# Nanobody substitutions at the surface of bacterial ribonuclease P protein

Target, the protein component of bacterial ribonuclease P: METIKSSQEISDLFSRGRRLNTPYLTFIVVPQKQHGLHGRVAFIAGKKLGNAVWRNTAKRRMRALCRELEGPWQSYDVIFLAKSGIMESSYSKVLTACDKTLKRAEIR

Starting nanobody (VHH): EVQLVESGGGLVQPGGSLRLSCAASGFTFSSYDMSWVRQAPGKGLEWIGEIDTDGRTPYNPSLKSLVTISRDNSKNTLYLQMNSLRAEDTATYYCTAIVYSGIFEGDLDQEWGQGTTVTVSS

The site on the target comprised an N-terminal loop (Thr3 to Ser6), the following helix (Ser7 to Phe14), a strand (Ala42 to Gly46), and the helical residues Lys47, Lys48, Arg55, Lys59 and Arg63. All structures and outcomes described here were computed from models of the interface, not measured. Residues are numbered sequentially along each chain, without an antibody numbering scheme.

Each variant was made from the running best and compared with it. The first running best was the starting nanobody, which could not be placed confidently on the target.

## CDR3 at the target strand

The first variant changed Phe104 to Ala and Leu108 to Phe in the binder's CDR3. With no reliable starting pose, neither old residue had assignable contacts. The predicted effect on affinity was strongly beneficial, and both substitutions were carried forward.

Phe108 lay against target Lys5, Ser6, Ser7, Ile10 and Ala42. Its backbone paired with that of target Phe43 and Ala45 and also hydrogen-bonded to target Lys59, whereas Ala104 only grazed target Arg63. The aromatic ring may have anchored CDR3 beside the strand, although removing bulk at position 104 could also have helped.

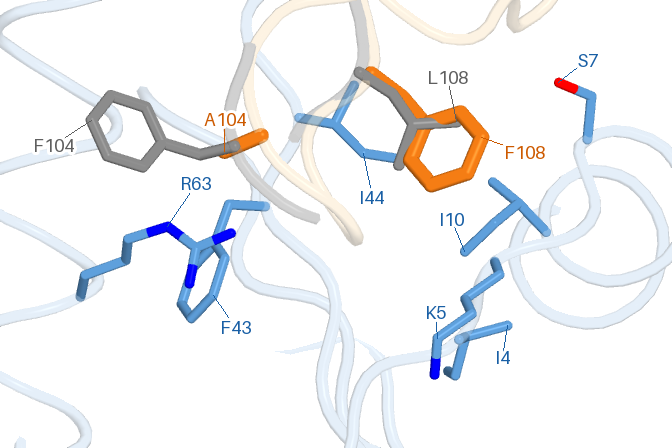
Leu108 to Phe and Phe104 to Ala near target Lys5, Ile10, Phe43 and Arg63, with old side chains in gray, new ones in orange and target residues in blue. Here and below, any dashes link polar atoms that lie close in one sampled model; the discussion ignores those that don't recur across predictions.

The next variant combined Thr53 to Ser in CDR2 with Phe108 to Gln. Thr53 had only brushed target Gln8, while Phe108 had rested between the target's N-terminal segment and strand. Once these substitutions were made, the modelled interaction was severely undermined, and neither was kept. No reliable pose emerged. A polar amide probably replaced the ring poorly beside target Ile10 and Ala42, but the two substitutions were not tested separately.

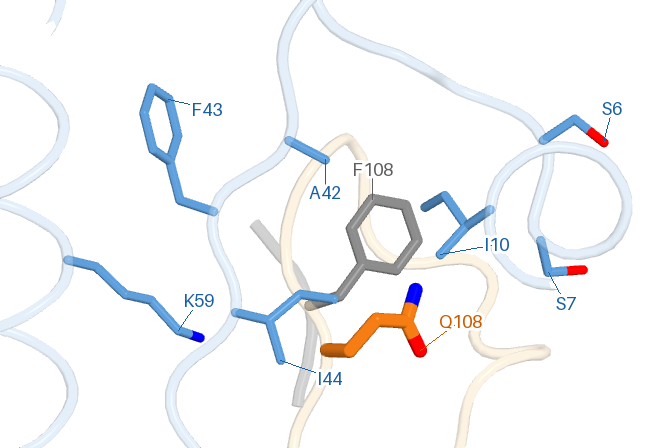
Phe108 to Gln among target Ser7, Ile10, Ala42, Ile44 and Lys59.

## CDR1, CDR2 and binder position 110

Tyr32 to Gln replaced a CDR1 ring that lay against target Ser7. With this substitution in the sequence, predicted affinity was essentially unchanged, and Tyr32 was retained. Gln32 made only glancing contact with target Ser7 and Ser11, suggesting that the ring's packing had contributed little.

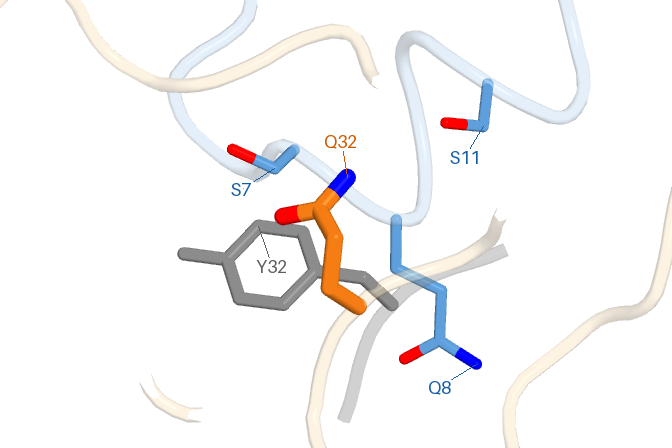
Tyr32 to Gln beside target Ser7, Gln8 and Ser11.

Asp52 to Lys in CDR2 was paired with Gln110 to Glu in CDR3. Asp52 had no persistent target contact, and Gln110 formed backbone-to-backbone hydrogen bonds with target Ala45 and Lys47. Introducing the pair gave an improvement in predicted binding, and the variant became the running best.

Lys52 formed a salt bridge with target Asp12, Glu110 kept the backbone bonds, and binder Asp33 gained a hydrogen bond to target Ser11. Exchanging a negative charge for a positive one near a target acid was a plausible source of the gain, though Lys52 was never tested alone.

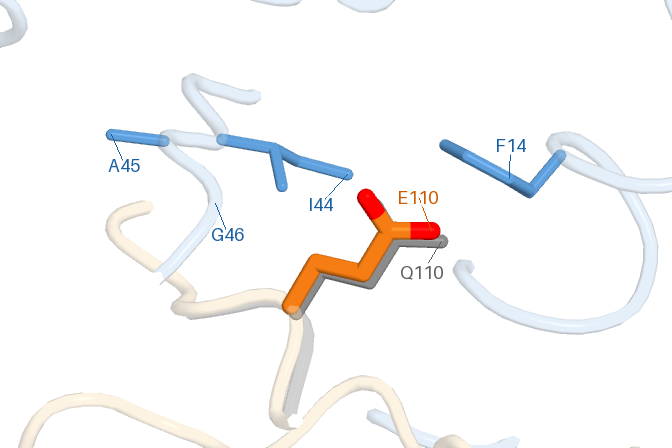
Gln110 to Glu beside target Phe14, Ile44, Ala45 and Gly46.

Tyr32 to Leu and Glu110 to Gln altered the ring beside target Ser7 and the residue paired with target Ala45 and Lys47. In terms of predicted binding, they left the binder on par with the running best, and were not adopted. Leu32 scarcely reached target Ser7, Gln110 preserved the backbone pairing, and binder Tyr100 gained a backbone hydrogen bond to target Ser7. Unless opposing effects cancelled, the charge at position 110 mattered little, as would suit a main-chain contact.

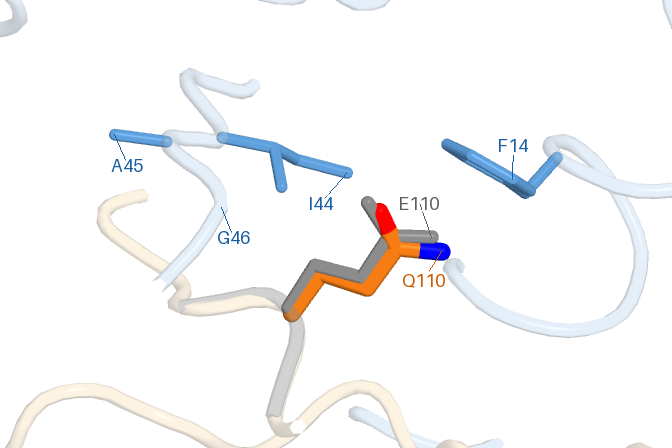
Glu110 to Gln beside target Phe14, Ile44, Ala45 and Gly46.

## CDR3 along the target's basic helix

Asp109 to Phe replaced a residue that lay against target Arg55 and formed salt bridges with target Arg55 and Lys59. The predicted effect on affinity was strongly detrimental, and Asp109 was retained. Phe109 found no lasting target contact, and binder Glu111 lost its salt bridge to target Lys47. An uncharged ring presumably could not stand in for a carboxylate between these basic side chains.

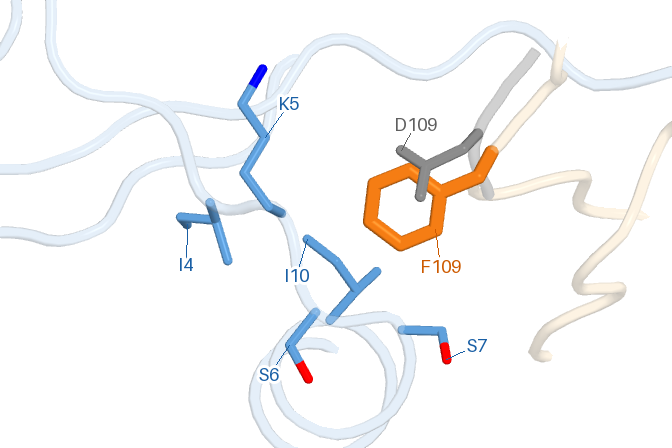
Asp109 to Phe, with the old binder laid onto the new pose, near target Ile4, Lys5, Ser7 and Ile10.

Asp107 to Leu changed a neighboring acid, which contacted target Lys59 and formed a salt bridge with target Arg63. Once it was made, the modelled interaction was greatly weakened, and the running best stood. The binder adopted a different pose, with Leu107 against target Phe14, Ile44 and Leu81. These hydrophobic contacts apparently did not compensate for losing the original charge-paired arrangement.

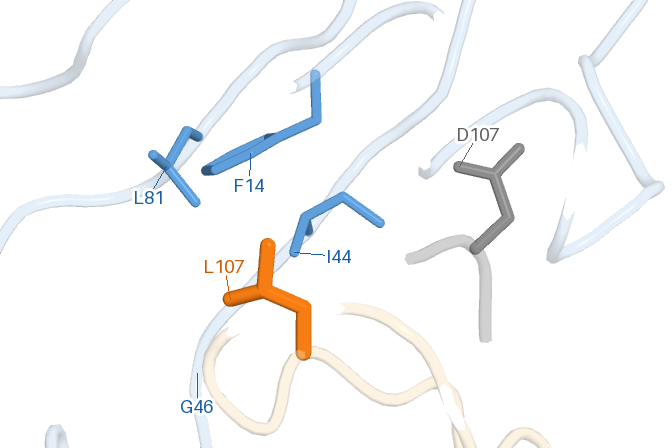
Asp107 to Leu, with the old binder laid onto the new pose, near target Phe14, Ile44, Gly46 and Leu81.

Asp109 to Glu lengthened the acid bridging target Arg55 and Lys59 by one methylene group. With Glu109 in the sequence, predicted affinity was lower, and Asp109 was kept. Glu109 made the same packing contact and salt bridges, so the contacts did not explain the decline. The longer, more flexible side chain may have been costlier to hold in place.

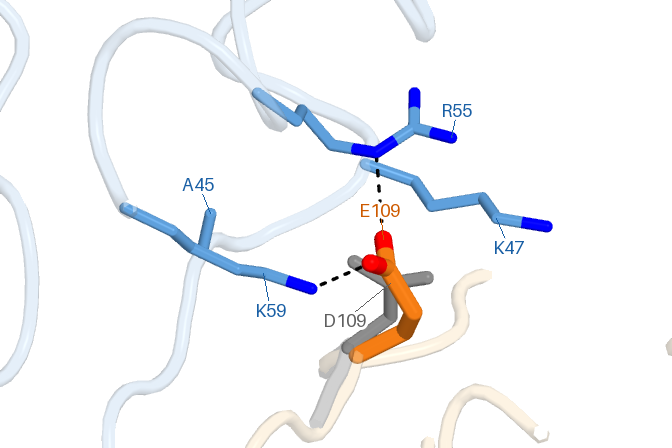
Asp109 to Glu among target Ala45, Lys47, Arg55 and Lys59.

## Positions facing the target's N-terminal helix

Tyr32 to Thr put a short, branched side chain in place of the ring on target Ser7. Introducing it gave no appreciable shift in predicted binding, and it was not carried forward. Thr32 had no consistent target contact, while binder Val2 gained a backbone hydrogen bond to target Lys47. Together with the Gln and Leu variants, this suggested that position 32 was peripheral.

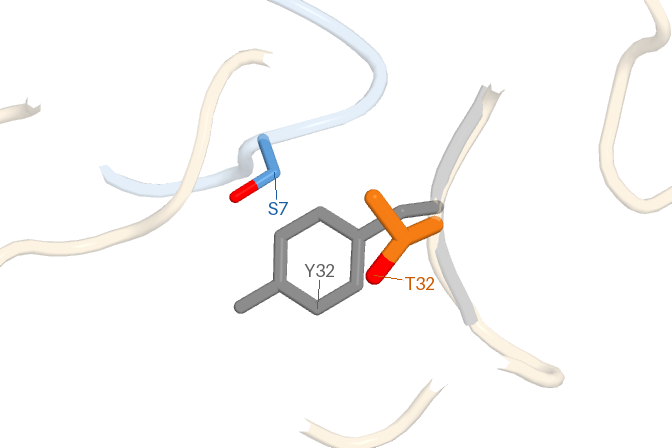
Tyr32 to Thr beside target Ser7.

Glu110 to His changed the residue whose backbone paired with target Ala45 and Lys47. In terms of predicted binding, this made the binder superior to the running best, which it replaced.

His110 kept the backbone bonds and added packing against target Phe14. Elsewhere, binder Val2 gained a backbone hydrogen bond to target Lys47, and binder Glu111 stopped packing against that lysine. The imidazole ring probably helped by engaging an aromatic surface on which neither Gln nor Glu had packed.

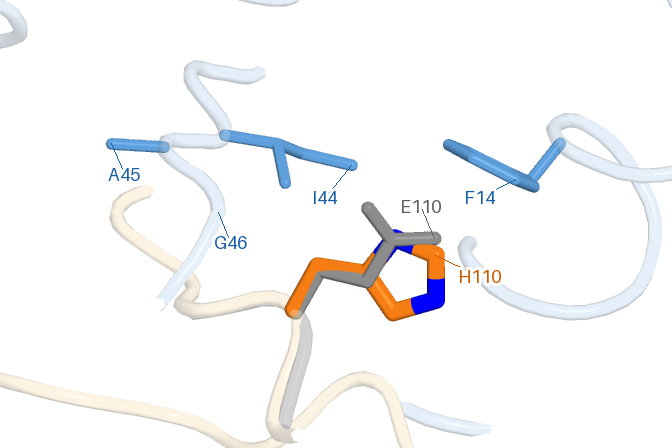
Glu110 to His beside target Phe14, Ile44, Ala45 and Gly46.

## CDR3 across the strand and flanking helices

Glu105 to Gly removed the side chain of a residue that rested on target Lys5 and made a backbone hydrogen bond to target Arg63. The expected effect on affinity was highly detrimental, and Glu105 was retained. The variant could not be positioned with confidence. Loss of an acid in basic surroundings was a likely cause, perhaps compounded by greater loop flexibility.

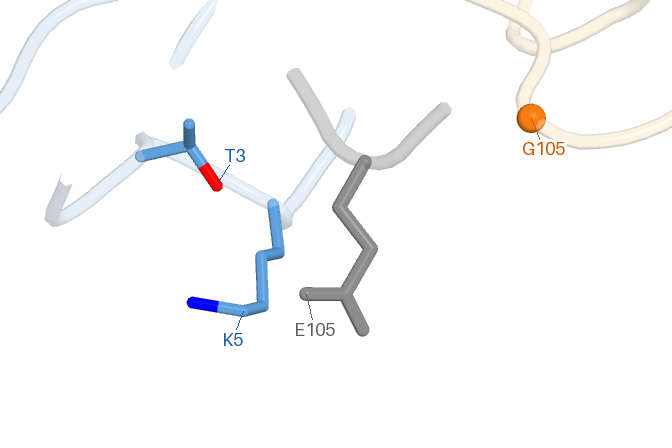
Glu105 to Gly, laid onto the earlier design's pose, beside target Thr3 and Lys5.

Asp107 to Met placed a flexible, nonpolar side chain where the acid had met target Lys59 and Arg63. Once this substitution was made, the predicted interaction was severely undermined, and it was set aside. No dependable pose was obtained. Because branched Leu and unbranched Met both fared poorly, the missing carboxylate seemed a better explanation than the shape of either replacement.

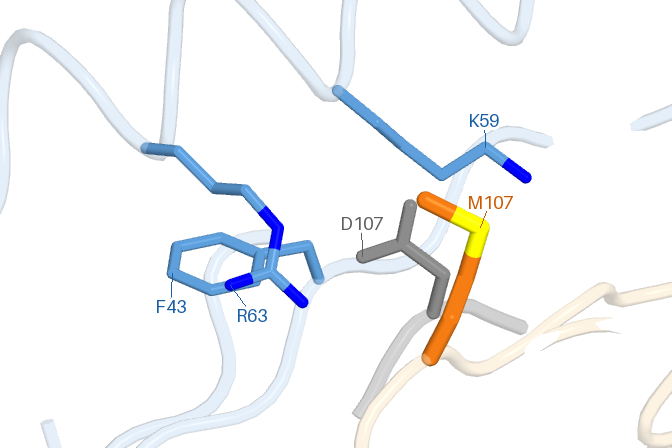
Asp107 to Met, laid onto the earlier design's pose, beside target Phe43, Lys59 and Arg63.

Ile98 to Phe was combined with His110 to Glu. Ile98 had nestled against target Ile10, Phe14 and Ile44, and His110 had touched the same Phe14 while pairing with the target backbone. With both substitutions in the sequence, computed affinity was lower, and neither was kept.

Phe98 retained the hydrophobic contacts and reached target Ser11, while Glu110 kept only the backbone bonds. Hydrogen bonds from binder Asp33 to target Ser11 and from binder Thr53 to target Gln8 disappeared, and binder Phe108 exchanged contact with target Ala42 for target Ser6. The larger ring may have displaced its neighbors, but reversing the favorable His110 substitution could by itself have accounted for the decline.

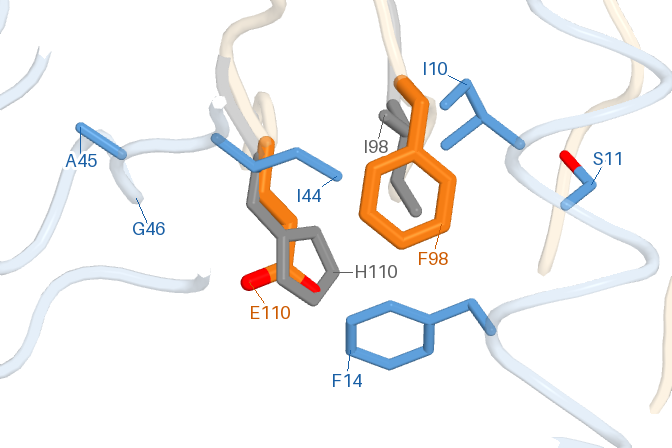
Ile98 to Phe and His110 to Glu near target Ile10, Ser11, Phe14 and Ile44.

Glu105 to Ser put a small polar residue at the position contacting target Lys5 and Arg63. Introducing it gave a steep decline in predicted binding, and the running best was unchanged. The binder's placement became uncertain. Since Ser is less flexible than Gly, the result pointed to the charge or reach of Glu as the feature both variants lacked.

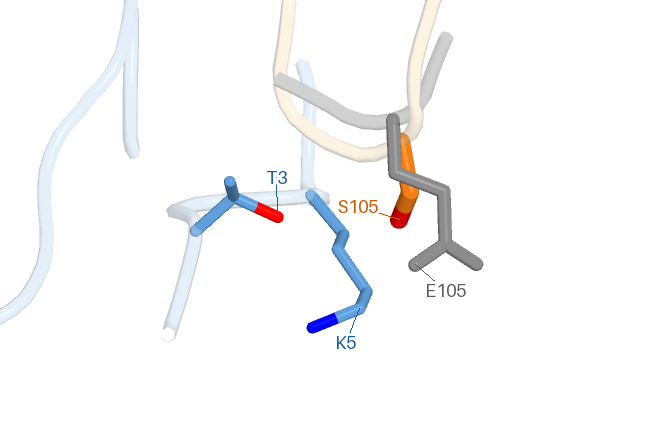
Glu105 to Ser, laid onto the earlier design's pose, beside target Thr3 and Lys5.

Glu105 to His was made together with Gly106 to Trp. Glu105 had contacted target Lys5 and Arg63, and Gly106 had paired backbone to backbone with target Phe43. In terms of predicted binding, the variant was far inferior to the running best and was dropped. It yielded no trustworthy pose. Either loss of the acid or the bulk of an indole beside the target strand could have been responsible.

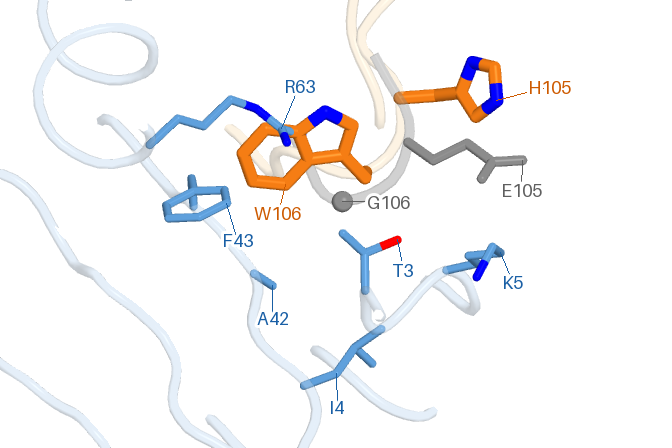
Gly106 to Trp and Glu105 to His, laid onto the earlier design's pose, near target Lys5, Ala42, Phe43 and Arg63.

Gly106 to Gln changed only the residue paired with target Phe43. The computed effect on affinity was strongly detrimental, and Gly106 was retained. The complex could not be modelled with confidence. Glycine permits close approach and backbone angles unfavorable for other residues, and either property may have been needed for this pairing.

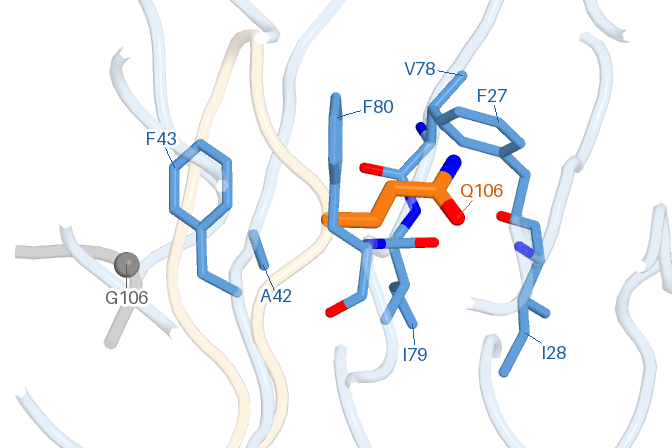
Gly106 to Gln, laid onto the earlier design's pose, near target Phe27, Ala42, Phe43 and Phe80.

Ile98 to Asn and Asp109 to Tyr altered, respectively, the contact with target Ile10, Phe14 and Ile44 and the salt bridges to target Arg55 and Lys59. Once both were made, the modelled interaction was greatly weakened, and neither was adopted. No pose was reliable enough to assign contacts. A polar amide on a hydrophobic patch and a neutral ring at a basic one both seemed mismatched, but their contributions could not be separated.

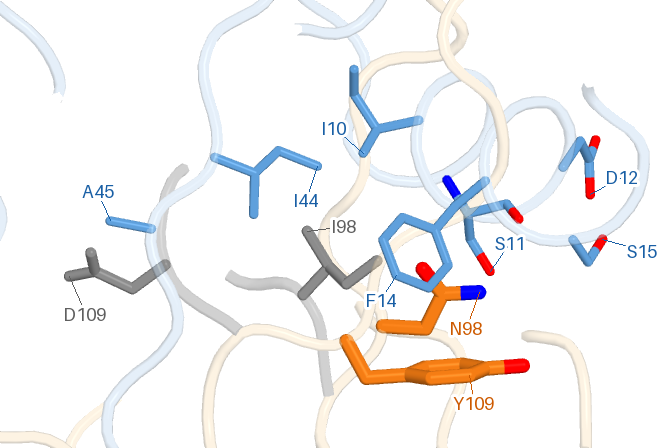
Asp109 to Tyr and Ile98 to Asn, laid onto the earlier design's pose, near target Ile10, Phe14, Ile44 and Ala45.

Asp109 to Lys and His110 to Gln reversed the charge facing target Arg55 and Lys59 and replaced the ring on target Phe14. With these in the sequence, predicted affinity was much lower, and the running best stood. The variant had no well-defined pose. Repulsion between Lys109 and the basic helix would be consistent with the other results at that position, although losing His110 may have added to the effect.

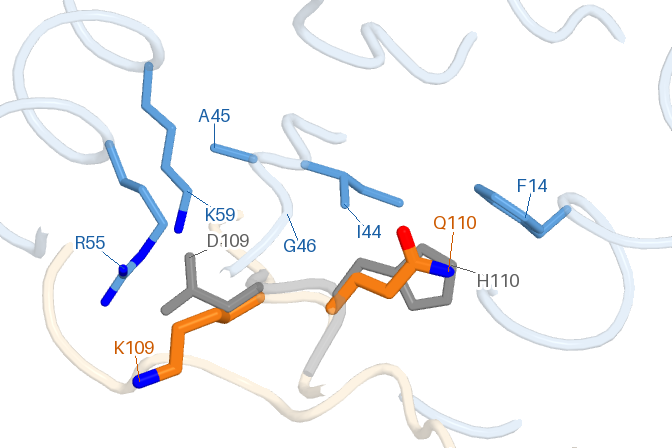
His110 to Gln and Asp109 to Lys near target Phe14, Ile44, Arg55 and Lys59.

## The interface as a whole

The best design overall was the variant that introduced His110. It ranked far above the starting nanobody in predicted binding and differed from it by Asp52 to Lys, Phe104 to Ala, Leu108 to Phe and Gln110 to His.

Final nanobody: EVQLVESGGGLVQPGGSLRLSCAASGFTFSSYDMSWVRQAPGKGLEWIGEIKTDGRTPYNPSLKSLVTISRDNSKNTLYLQMNSLRAEDTATYYCTAIVYSGIAEGDFDHEWGQGTTVTVSS

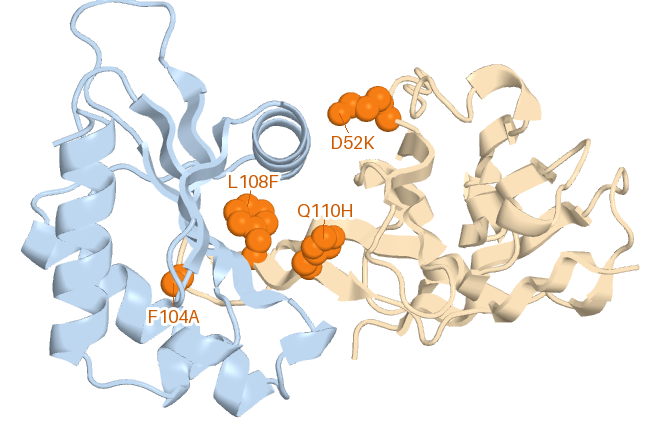
The final complex, with the target in pale blue, the binder in pale orange and side chains that differ from the start as orange spheres.

The predictions favored a binder that laid CDR3 along the target strand, pairing the backbones of its Gly106, Phe108 and His110 with target Phe43, Ala45 and Lys47. This arrangement was best served by glycine at 106, an aromatic ring at 108 against target Ile10 and Ala42, and histidine at 110 against target Phe14. Binder Ile98 covered target Ile10, Phe14 and Ile44, so a medium-sized hydrophobic residue appeared suitable there, although it was never varied alone.

The predictions also favored complementary charges. Binder Glu105 lay against target Lys5, binder Asp107 paired with target Arg63, and binder Asp109, preferred over the longer Glu, bridged target Arg55 and Lys59. Salt bridges from binder Lys52 to target Asp12 and from binder Glu111 to target Lys47 extended the pattern, though their individual value was not established.

Binder position 32 tolerated every replacement tried. The changes to avoid, according to the models, were removing the acids at 105, 107 or 109 and adding a side chain at 106. Variants that included a polar amide at 98 or 108 were also strongly disfavored.